Reading a minibinder interface through its substitutions

The target is a DUF1330 domain-containing protein from Gammaproteobacteria.

Target sequence: MAGYVVIRIEASDPSQLTSYQAVAPSIVEKHQGKFLARGGEVNSLEGPNEARRIIIIEFPSLQAANDFYHSDDYTAARALRKDVAVAEIISVAGID

Starting binder sequence: SIPELERRAVRIQRRILRTARRLIRERGPGPLPRVSDSEAPIAVARAHAAFEEDDDEESRRLRRAAPRYLLFVNRLQQLQAEAAAQ

In silico complex, binder last:
Amino acid sequence: MAGYVVIRIEASDPSQLTSYQAVAPSIVEKHQGKFLARGGEVNSLEGPNEARRIIIIEFPSLQAANDFYHSDDYTAARALRKDVAVAEIISVAGID
Amino acid sequence: SIPELERRAVRIQRRILRTARRLIRERGPGPLPRVSDSEAPIAVARAHAAFEEDDDEESRRLRRAAPRYLLFVNRLQQLQAEAAAQ
């Protein structure tokens, strides 16, 4: 049963995410994650308009998703973007 | 060329990580991960975080060098991806 990390992220200047983007994919791969969506086109179909980048990452389990987020590697990566982007991040269990 | 940029990236990350490992030995923050050259950006990010609060000149130099290296690597990764798409 897979676990998912869903990221909603906004930066007023996308070039300021360059340092974070240099490391984040490698950390995802190290935790056996797979990007399912990575900043593609977003259509707000119902409810408030969503203008932020959406990233969806599949992990082997919810525990793996949580381990990725709390890892020392991702904590260091998060520090690279903390002052240049606003992020909302959740993890969610997939279907059995 | 991409090979030249790759060699430059290796030289820069080795300098940063040598400094960081020496400081870790002296001060006792947790160890940096042992990674291949392709995974060096993670180790550099960890070194940057490990000395974020330190106030000496060497730590400040490391904190300035790490983001510059990561910007360089991000551009290199883009060039590598473009070349691989051929």
């Amino acid at each position: 049963m897979a676990g998912y990390v869903v990221i909603r992220i906004e930066a007023s200047d996308p070039s300021q995410l360059t340092s974070y983007q240099a490391v984040a994919p490698s950390i995802v791969e190290k935790h056996q994650g797979k990007f399912l969506a990575r900043g593609g086109e977003v259509n707000s179909l119902e409810g408030p308009n969503e203008a932020r980048r959406i990233i969806i990452i599949e992990f082997p389990s919810l525990q793996a998703a949580n381990d990725f987020y709390h890892s020392d590697d991702y904590t260091a990566a998060r520090a690279l973007r903390k002052d240049v982007a606003v992020a909302e991040i959740i993890s969610v269990a997939g279907i059995d | 060329s991409i090979p030249e940029l790759e060699r430059r990236a290796v030289r820069i990350q080795r300098r940063i990580l040598r400094t960081a490992r020496r400081l870790i030995r002296e001060r006792g923050p947790g160890p940096l991960p042992r990674v291949s050259d392709s995974e060096a950006p993670i180790a550099v990010a960890r070194a940057h975080a490990a000395f974020e609060e330190d106030d000496d000149e060497e730590s400040r130099r490391l904190r300035r060098a790490a983001p510059r290296y990561l910007l360089f690597v991000n551009r290199l990764q883009q060039l590598q991806a473009e070349a691989a798409a051929q």

All structures and binding outcomes described here are computed predictions, and none has been measured.

Is N74Y a gain, a loss or a wash for the starting binder? A predicted loss. Asn74, in the binder's third helix, rests against the target's Thr18. The tyrosine variant cannot be placed reliably on the target, so contacts offer no explanation. The starting design remains the incumbent, the best so far.

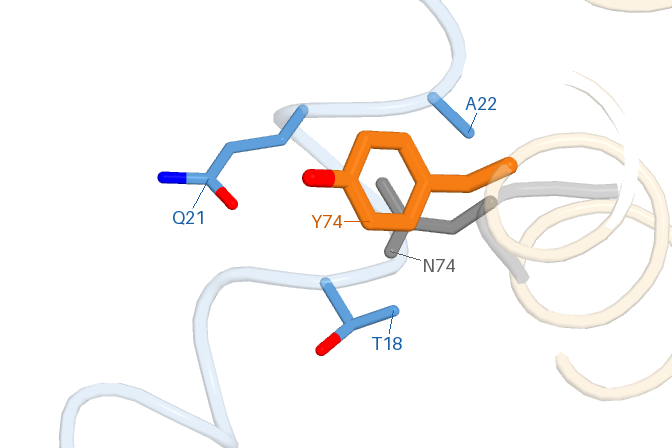
N74Y is overlaid on the earlier pose, with the old side chain gray, the new one orange, and target residues Thr18, Gln21 and Ala22 blue. Dashes in these pictures mark polar contacts in a single prediction; some don't hold up in repeat predictions, and the text doesn't count them.

Does I42K/V73A undermine what the incumbent does well? Yes, predicted binding suffers. Ile42, in the binder's second helix, lies against target residues Ser26, Ile27 and Asp73, while the binder's Val73 only grazes the target's Ala22. The variant has no dependable modelled complex, and neither substitution can be blamed alone.

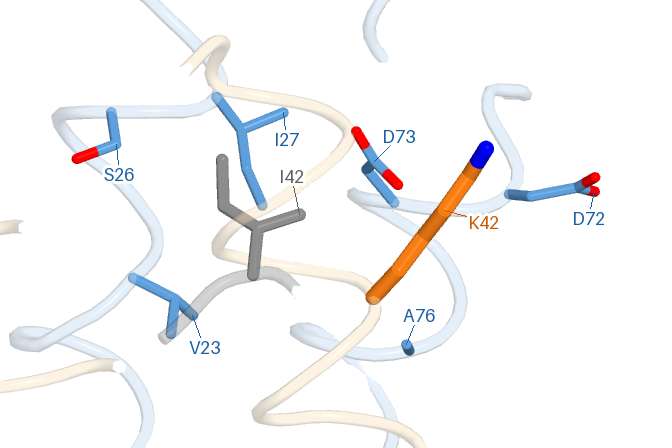
I42K is overlaid on the earlier pose near target residues Ser26, Ile27 and Asp73.

Might P33E make this a weaker binder? Yes, it is predicted to be weaker. The binder's Pro33 sits in a loop, just brushing the target's Asp73. Glutamate could repel that aspartate or loosen the loop, but the variant's placement is too uncertain to tell.

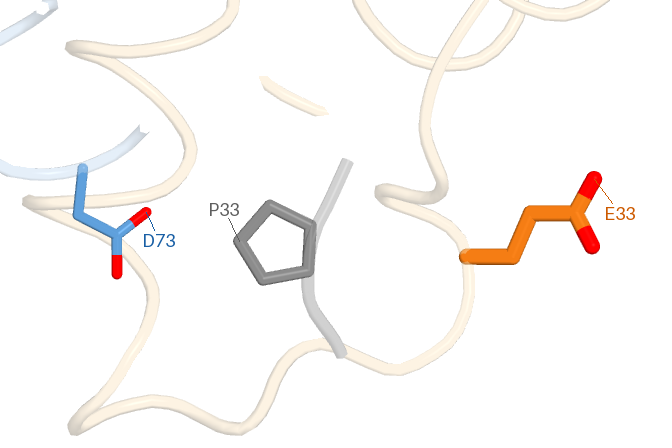
P33E is overlaid on the earlier pose beside the target's Asp73.

If we swap in L71R, does the binder hold on any differently? Yes, it is predicted to hold on better. Leu71, in the binder's third helix, touches the target's Thr18, and arginine reaches Ser19 as well, although the binder's Ile42 leaves the target's Ser26. A long side chain with a polar tip may suit these hydroxyl-bearing residues. L71R is carried forward.

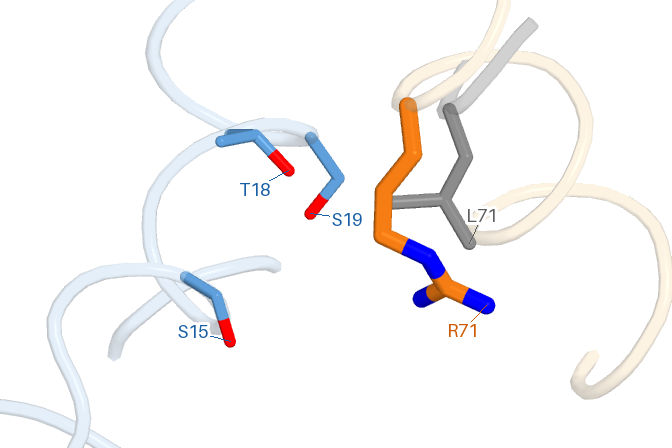
L71R is shown with target residues Ser15, Thr18 and Ser19.

Gain, loss or wash for P67K? A large predicted gain. The binder's Pro67 skims the target's Ser19, whereas lysine lies against the target's Leu80 and hydrogen-bonds to its backbone. The binder's Arg71 gives up the target's Thr18. The new bond plausibly anchors the third helix, which may also benefit from losing a proline. P67K joins the incumbent.

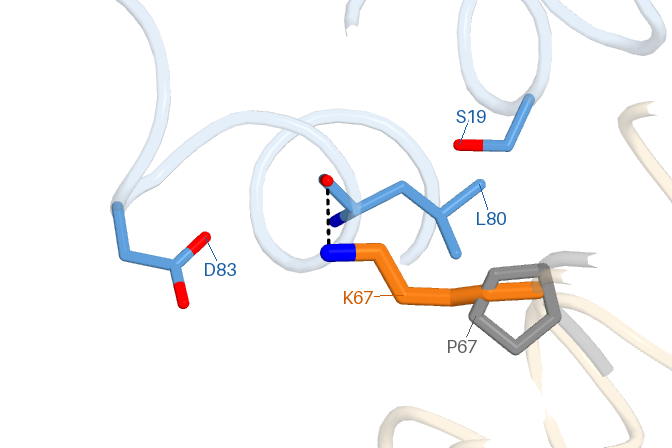
P67K is shown with target residues Ser19, Leu80 and Asp83.

Does L70A undercut the incumbent? Yes, predicted binding falls sharply. The binder's Leu70 spans target residues Ser19, Ala22 and Leu80, while alanine meets only Thr18 and Ser19. Some contacts appear elsewhere, but the binder loses His48's packing on the target's Ala79, Glu52's salt bridge to the target's Lys82, and Lys67's backbone bond. Leucine's nonpolar bulk probably seats this whole region, and it stays.

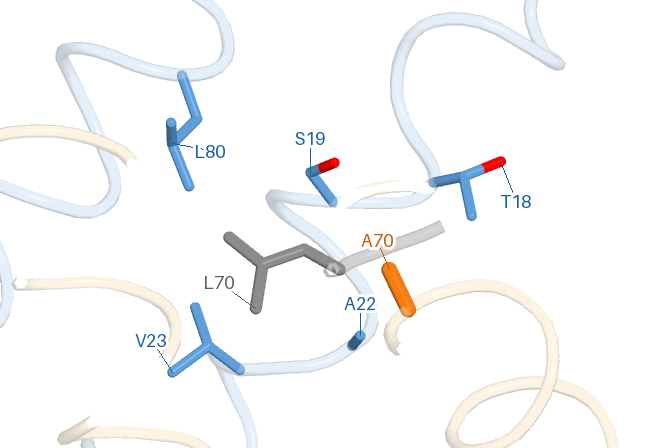
L70A is shown with target residues Thr18, Ser19, Ala22 and Leu80.

Would P29K/N74Y weaken the binder? No, it is predicted to bind more strongly, and both substitutions are kept. Binder position 29, in a loop, makes no lasting target contact as either residue. The binder's Asn74 by now touches target residues Thr18 and Ala22, and the broader tyrosine adds Gln21. That may help, but N74Y alone hurts the starting design, so the difference could lie in Lys29 or in the substitutions adopted since.

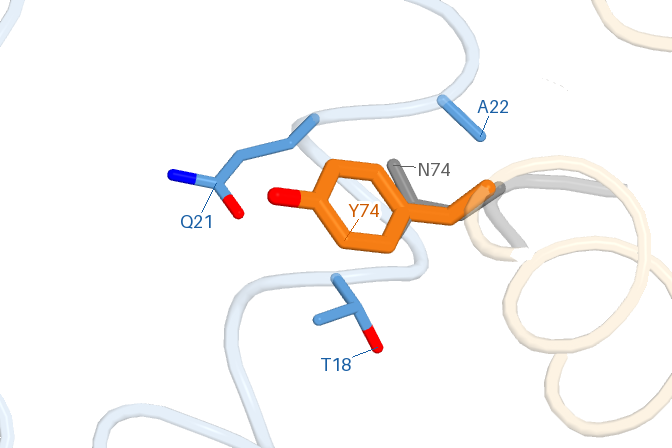
N74Y is shown with target residues Thr18, Gln21 and Ala22.

With R71Q swapped in, does the grip change? Not really, according to the prediction. Glutamine lies against the target's Ser19 as arginine does, and the binder's Glu52 gains packing against the target's Lys82. A positive charge seems unnecessary at binder position 71. A tie leaves the incumbent in place, so Arg71 stays.

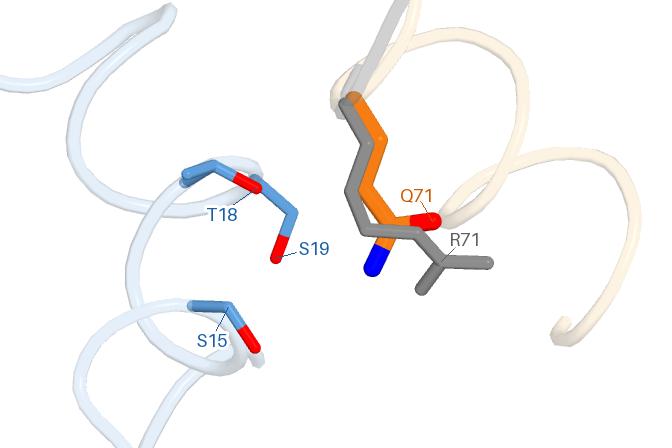
R71Q is shown with target residues Ser15, Thr18 and Ser19.

Is Q77K a gain, a loss or a wash? A predicted wash. The binder's Gln77, in the third helix, hydrogen-bonds to the backbone of the target's Ala22, and lysine does likewise. Both can donate a hydrogen bond to a backbone carbonyl, which may be all this spot needs.

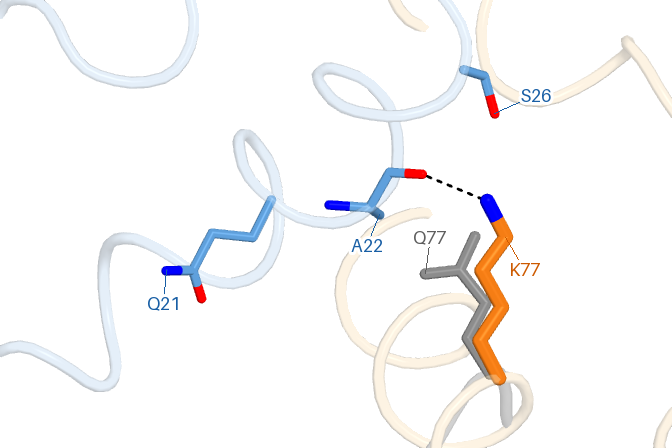
Q77K is shown with target residues Gln21, Ala22 and Ser26.

Does I42E/R46D undermine the incumbent's hold? Yes, and the predicted loss is large. The binder's Ile42 rests on target residues Ile27 and Asp73, and its Arg46 forms salt bridges with the target's Asp72 and Asp73. No trustworthy arrangement emerges for the variant. Repulsion between the new carboxylates and this acidic patch is a likely cause, though the substitutions' shares cannot be separated.

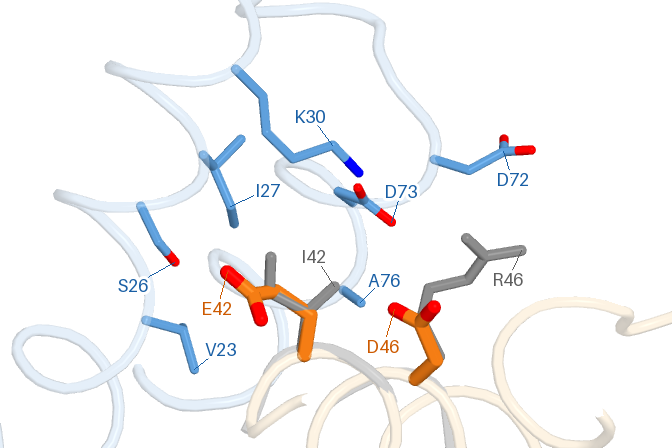
I42E/R46D is overlaid on the earlier pose near target residues Ile27, Asp72 and Asp73.

Might I42R give a weaker binder? Not weaker, just equivalent in the prediction. Arginine keeps the contact with the target's Ile27 and forms a salt bridge with its Asp73, but also approaches its positively charged Lys30. Attraction and repulsion may roughly cancel.

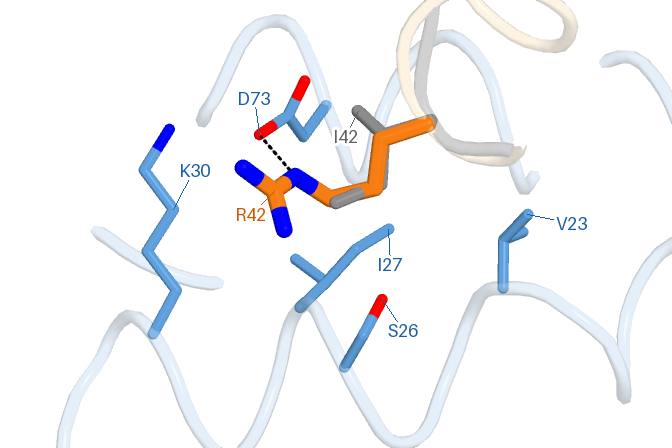
I42R is shown with target residues Ile27, Lys30 and Asp73.

If we use I42L instead, does the binder hold on differently? No, the modelled hold is about the same. Leucine stays on the target's Ile27 and trades its Asp73 for its Val23, while the binder's Glu52 adds packing on the target's Lys82. This partly nonpolar surface appears to accept either shape.

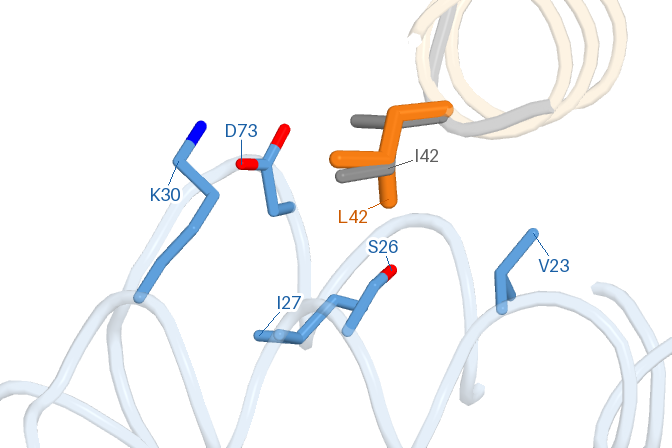
I42L is shown with target residues Val23, Ile27 and Asp73.

Gain, loss or wash for Y74H? The prediction is a wash. Histidine covers the same target residues as tyrosine: Thr18, Gln21 and Ala22. A smaller ring seems sufficient in this setting, which suggests that tyrosine's hydroxyl contributes little.

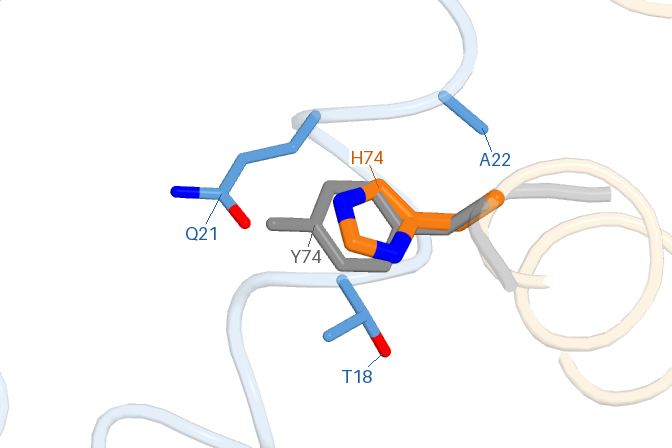
Y74H is shown with target residues Thr18, Gln21 and Ala22.

Does A45L work against the incumbent? Yes, it lowers predicted binding. Ala45, in the binder's second helix, sits on the target's Val23. Leucine also reaches target residues Ala76, Ala77 and Leu80, but the binder's Ile42 loses its packing on the target's Asp73, as does Arg46 on the target's Asp72 and Ala76. The extra bulk probably displaces its neighbours, so a side chain can touch more and still fit less well.

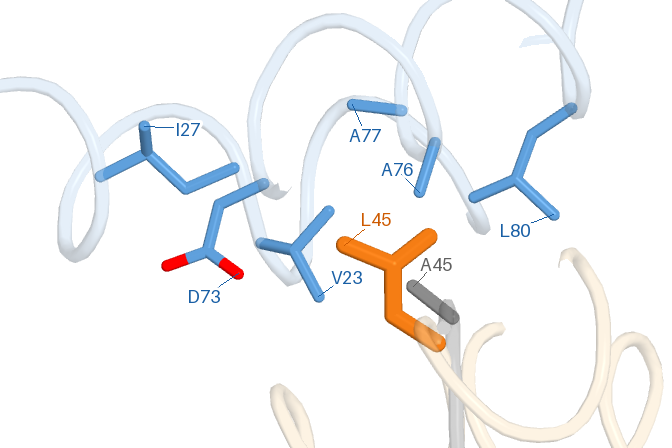
A45L is shown with target residues Val23, Ala76, Ala77 and Leu80.

Would A45G make the binder weaker? Yes, it is expected to be weaker. Glycine loses the target's Val23 and scarcely reaches its Ala76. New packing by binder residues Pro41, Arg46 and Glu52 does not compensate. Alanine's methyl group likely fills a small space, and it also favors a helix more than glycine does. Ala45 stays.

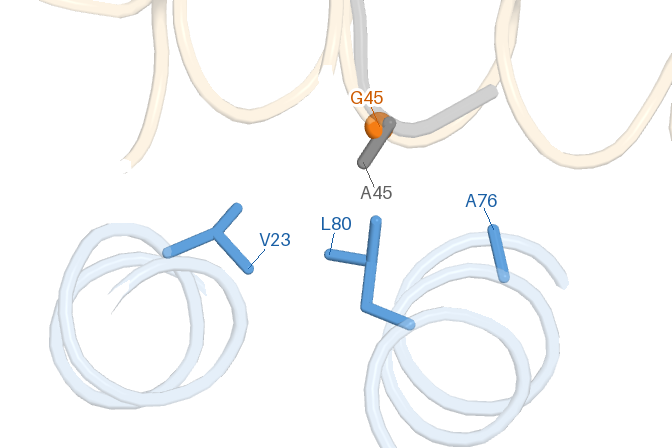
A45G is shown with target residues Val23, Ala76 and Leu80.

If we swap in I42L/R46M, does the hold change? Not appreciably, in the prediction. The binder's Leu42 keeps target residues Ile27 and Asp73. Methionine touches the target's Asp72 but gives up arginine's salt bridges and its contact with the target's Ala76, while the binder's Glu52 picks up the target's Ala79. Those bridges appear dispensable, at least in this pairing.

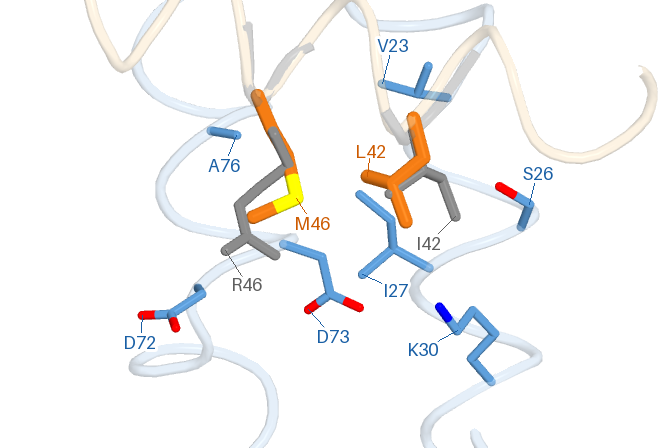
I42L/R46M is shown with target residues Ile27, Asp72, Asp73 and Ala76.

Is R71K a gain, a loss or a wash? A computed wash. Lysine keeps the contact with the target's Ser19 and adds a hydrogen bond to its Gln16. The bond brings no evident benefit, perhaps because water satisfies these polar groups about as well.

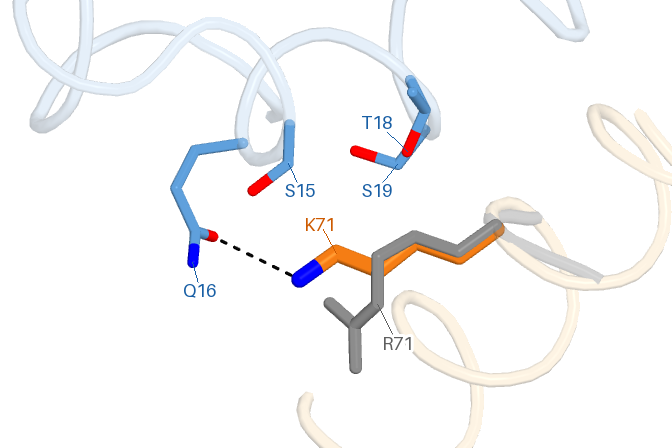
R71K is shown with target residues Gln16 and Ser19.

Does V73A undermine the incumbent? No, it is predicted to keep pace. Val73, in the binder's third helix, now rests on the target's Ala22, while alanine makes no persistent contact, so that packing seems to matter little. This hints that I42K drives the earlier I42K/V73A loss, but the different background leaves the question open.

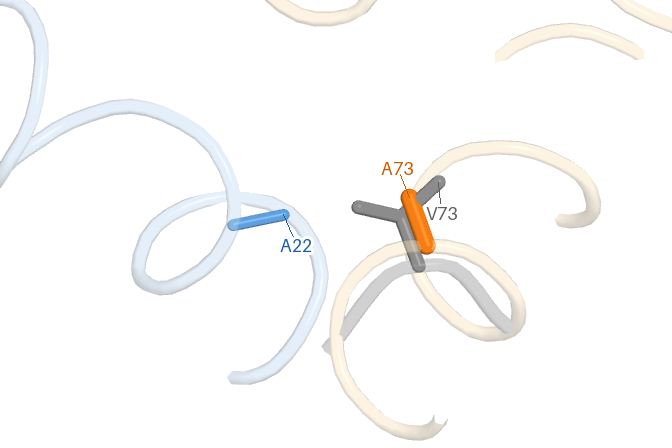
V73A is shown with the target's Ala22.

The best design overall carries P29K/P67K/L71R/N74Y. It is predicted to bind far better than the start, and its interface is modelled with confidence.

Final binder sequence: SIPELERRAVRIQRRILRTARRLIRERGKGPLPRVSDSEAPIAVARAHAAFEEDDDEESRRLRRAAKRYLRFVYRLQQLQAEAAAQ

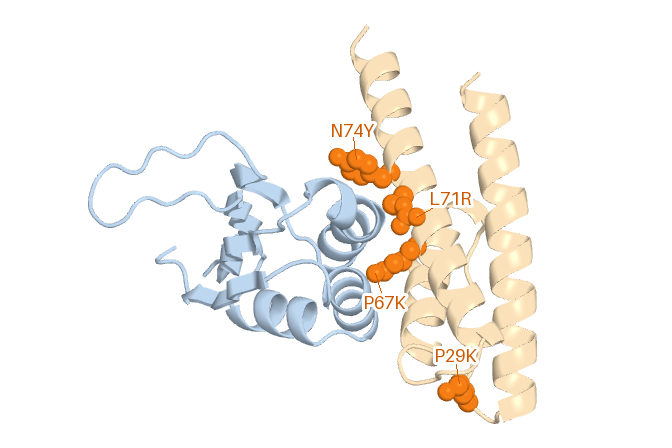
The final complex is shown with the target pale blue, the binder pale orange, and the P29K/P67K/L71R/N74Y side chains as orange spheres.

What does this target want from a binder? On the binder's third helix, the predictions favor a bulky nonpolar Leu70 spanning target residues Ser19, Ala22 and Leu80, and a Lys67 that reaches the backbone of that same Leu80. They favor a long polar side chain at 71, whether arginine, glutamine or lysine, and accept either glutamine or lysine as a donor at 77. Tyrosine or histidine serves at 74, though the support for a ring comes only alongside Lys29, Lys67 and Arg71.

On the binder's second helix, the predictions favor a small alanine at 45. In the final background, position 42 accepts isoleucine, leucine or arginine against the target's Ile27, and position 46 accepts arginine or, together with Leu42, methionine. Binder residues His48, Ala49 and Glu52 complete the interface along the target's Ala76 to Lys82, but no variant tests them. The predictions argue against shrinking Leu70, putting leucine or glycine at 45, replacing Pro33 with glutamate, and making both 42 and 46 acidic opposite the target's Asp72 and Asp73.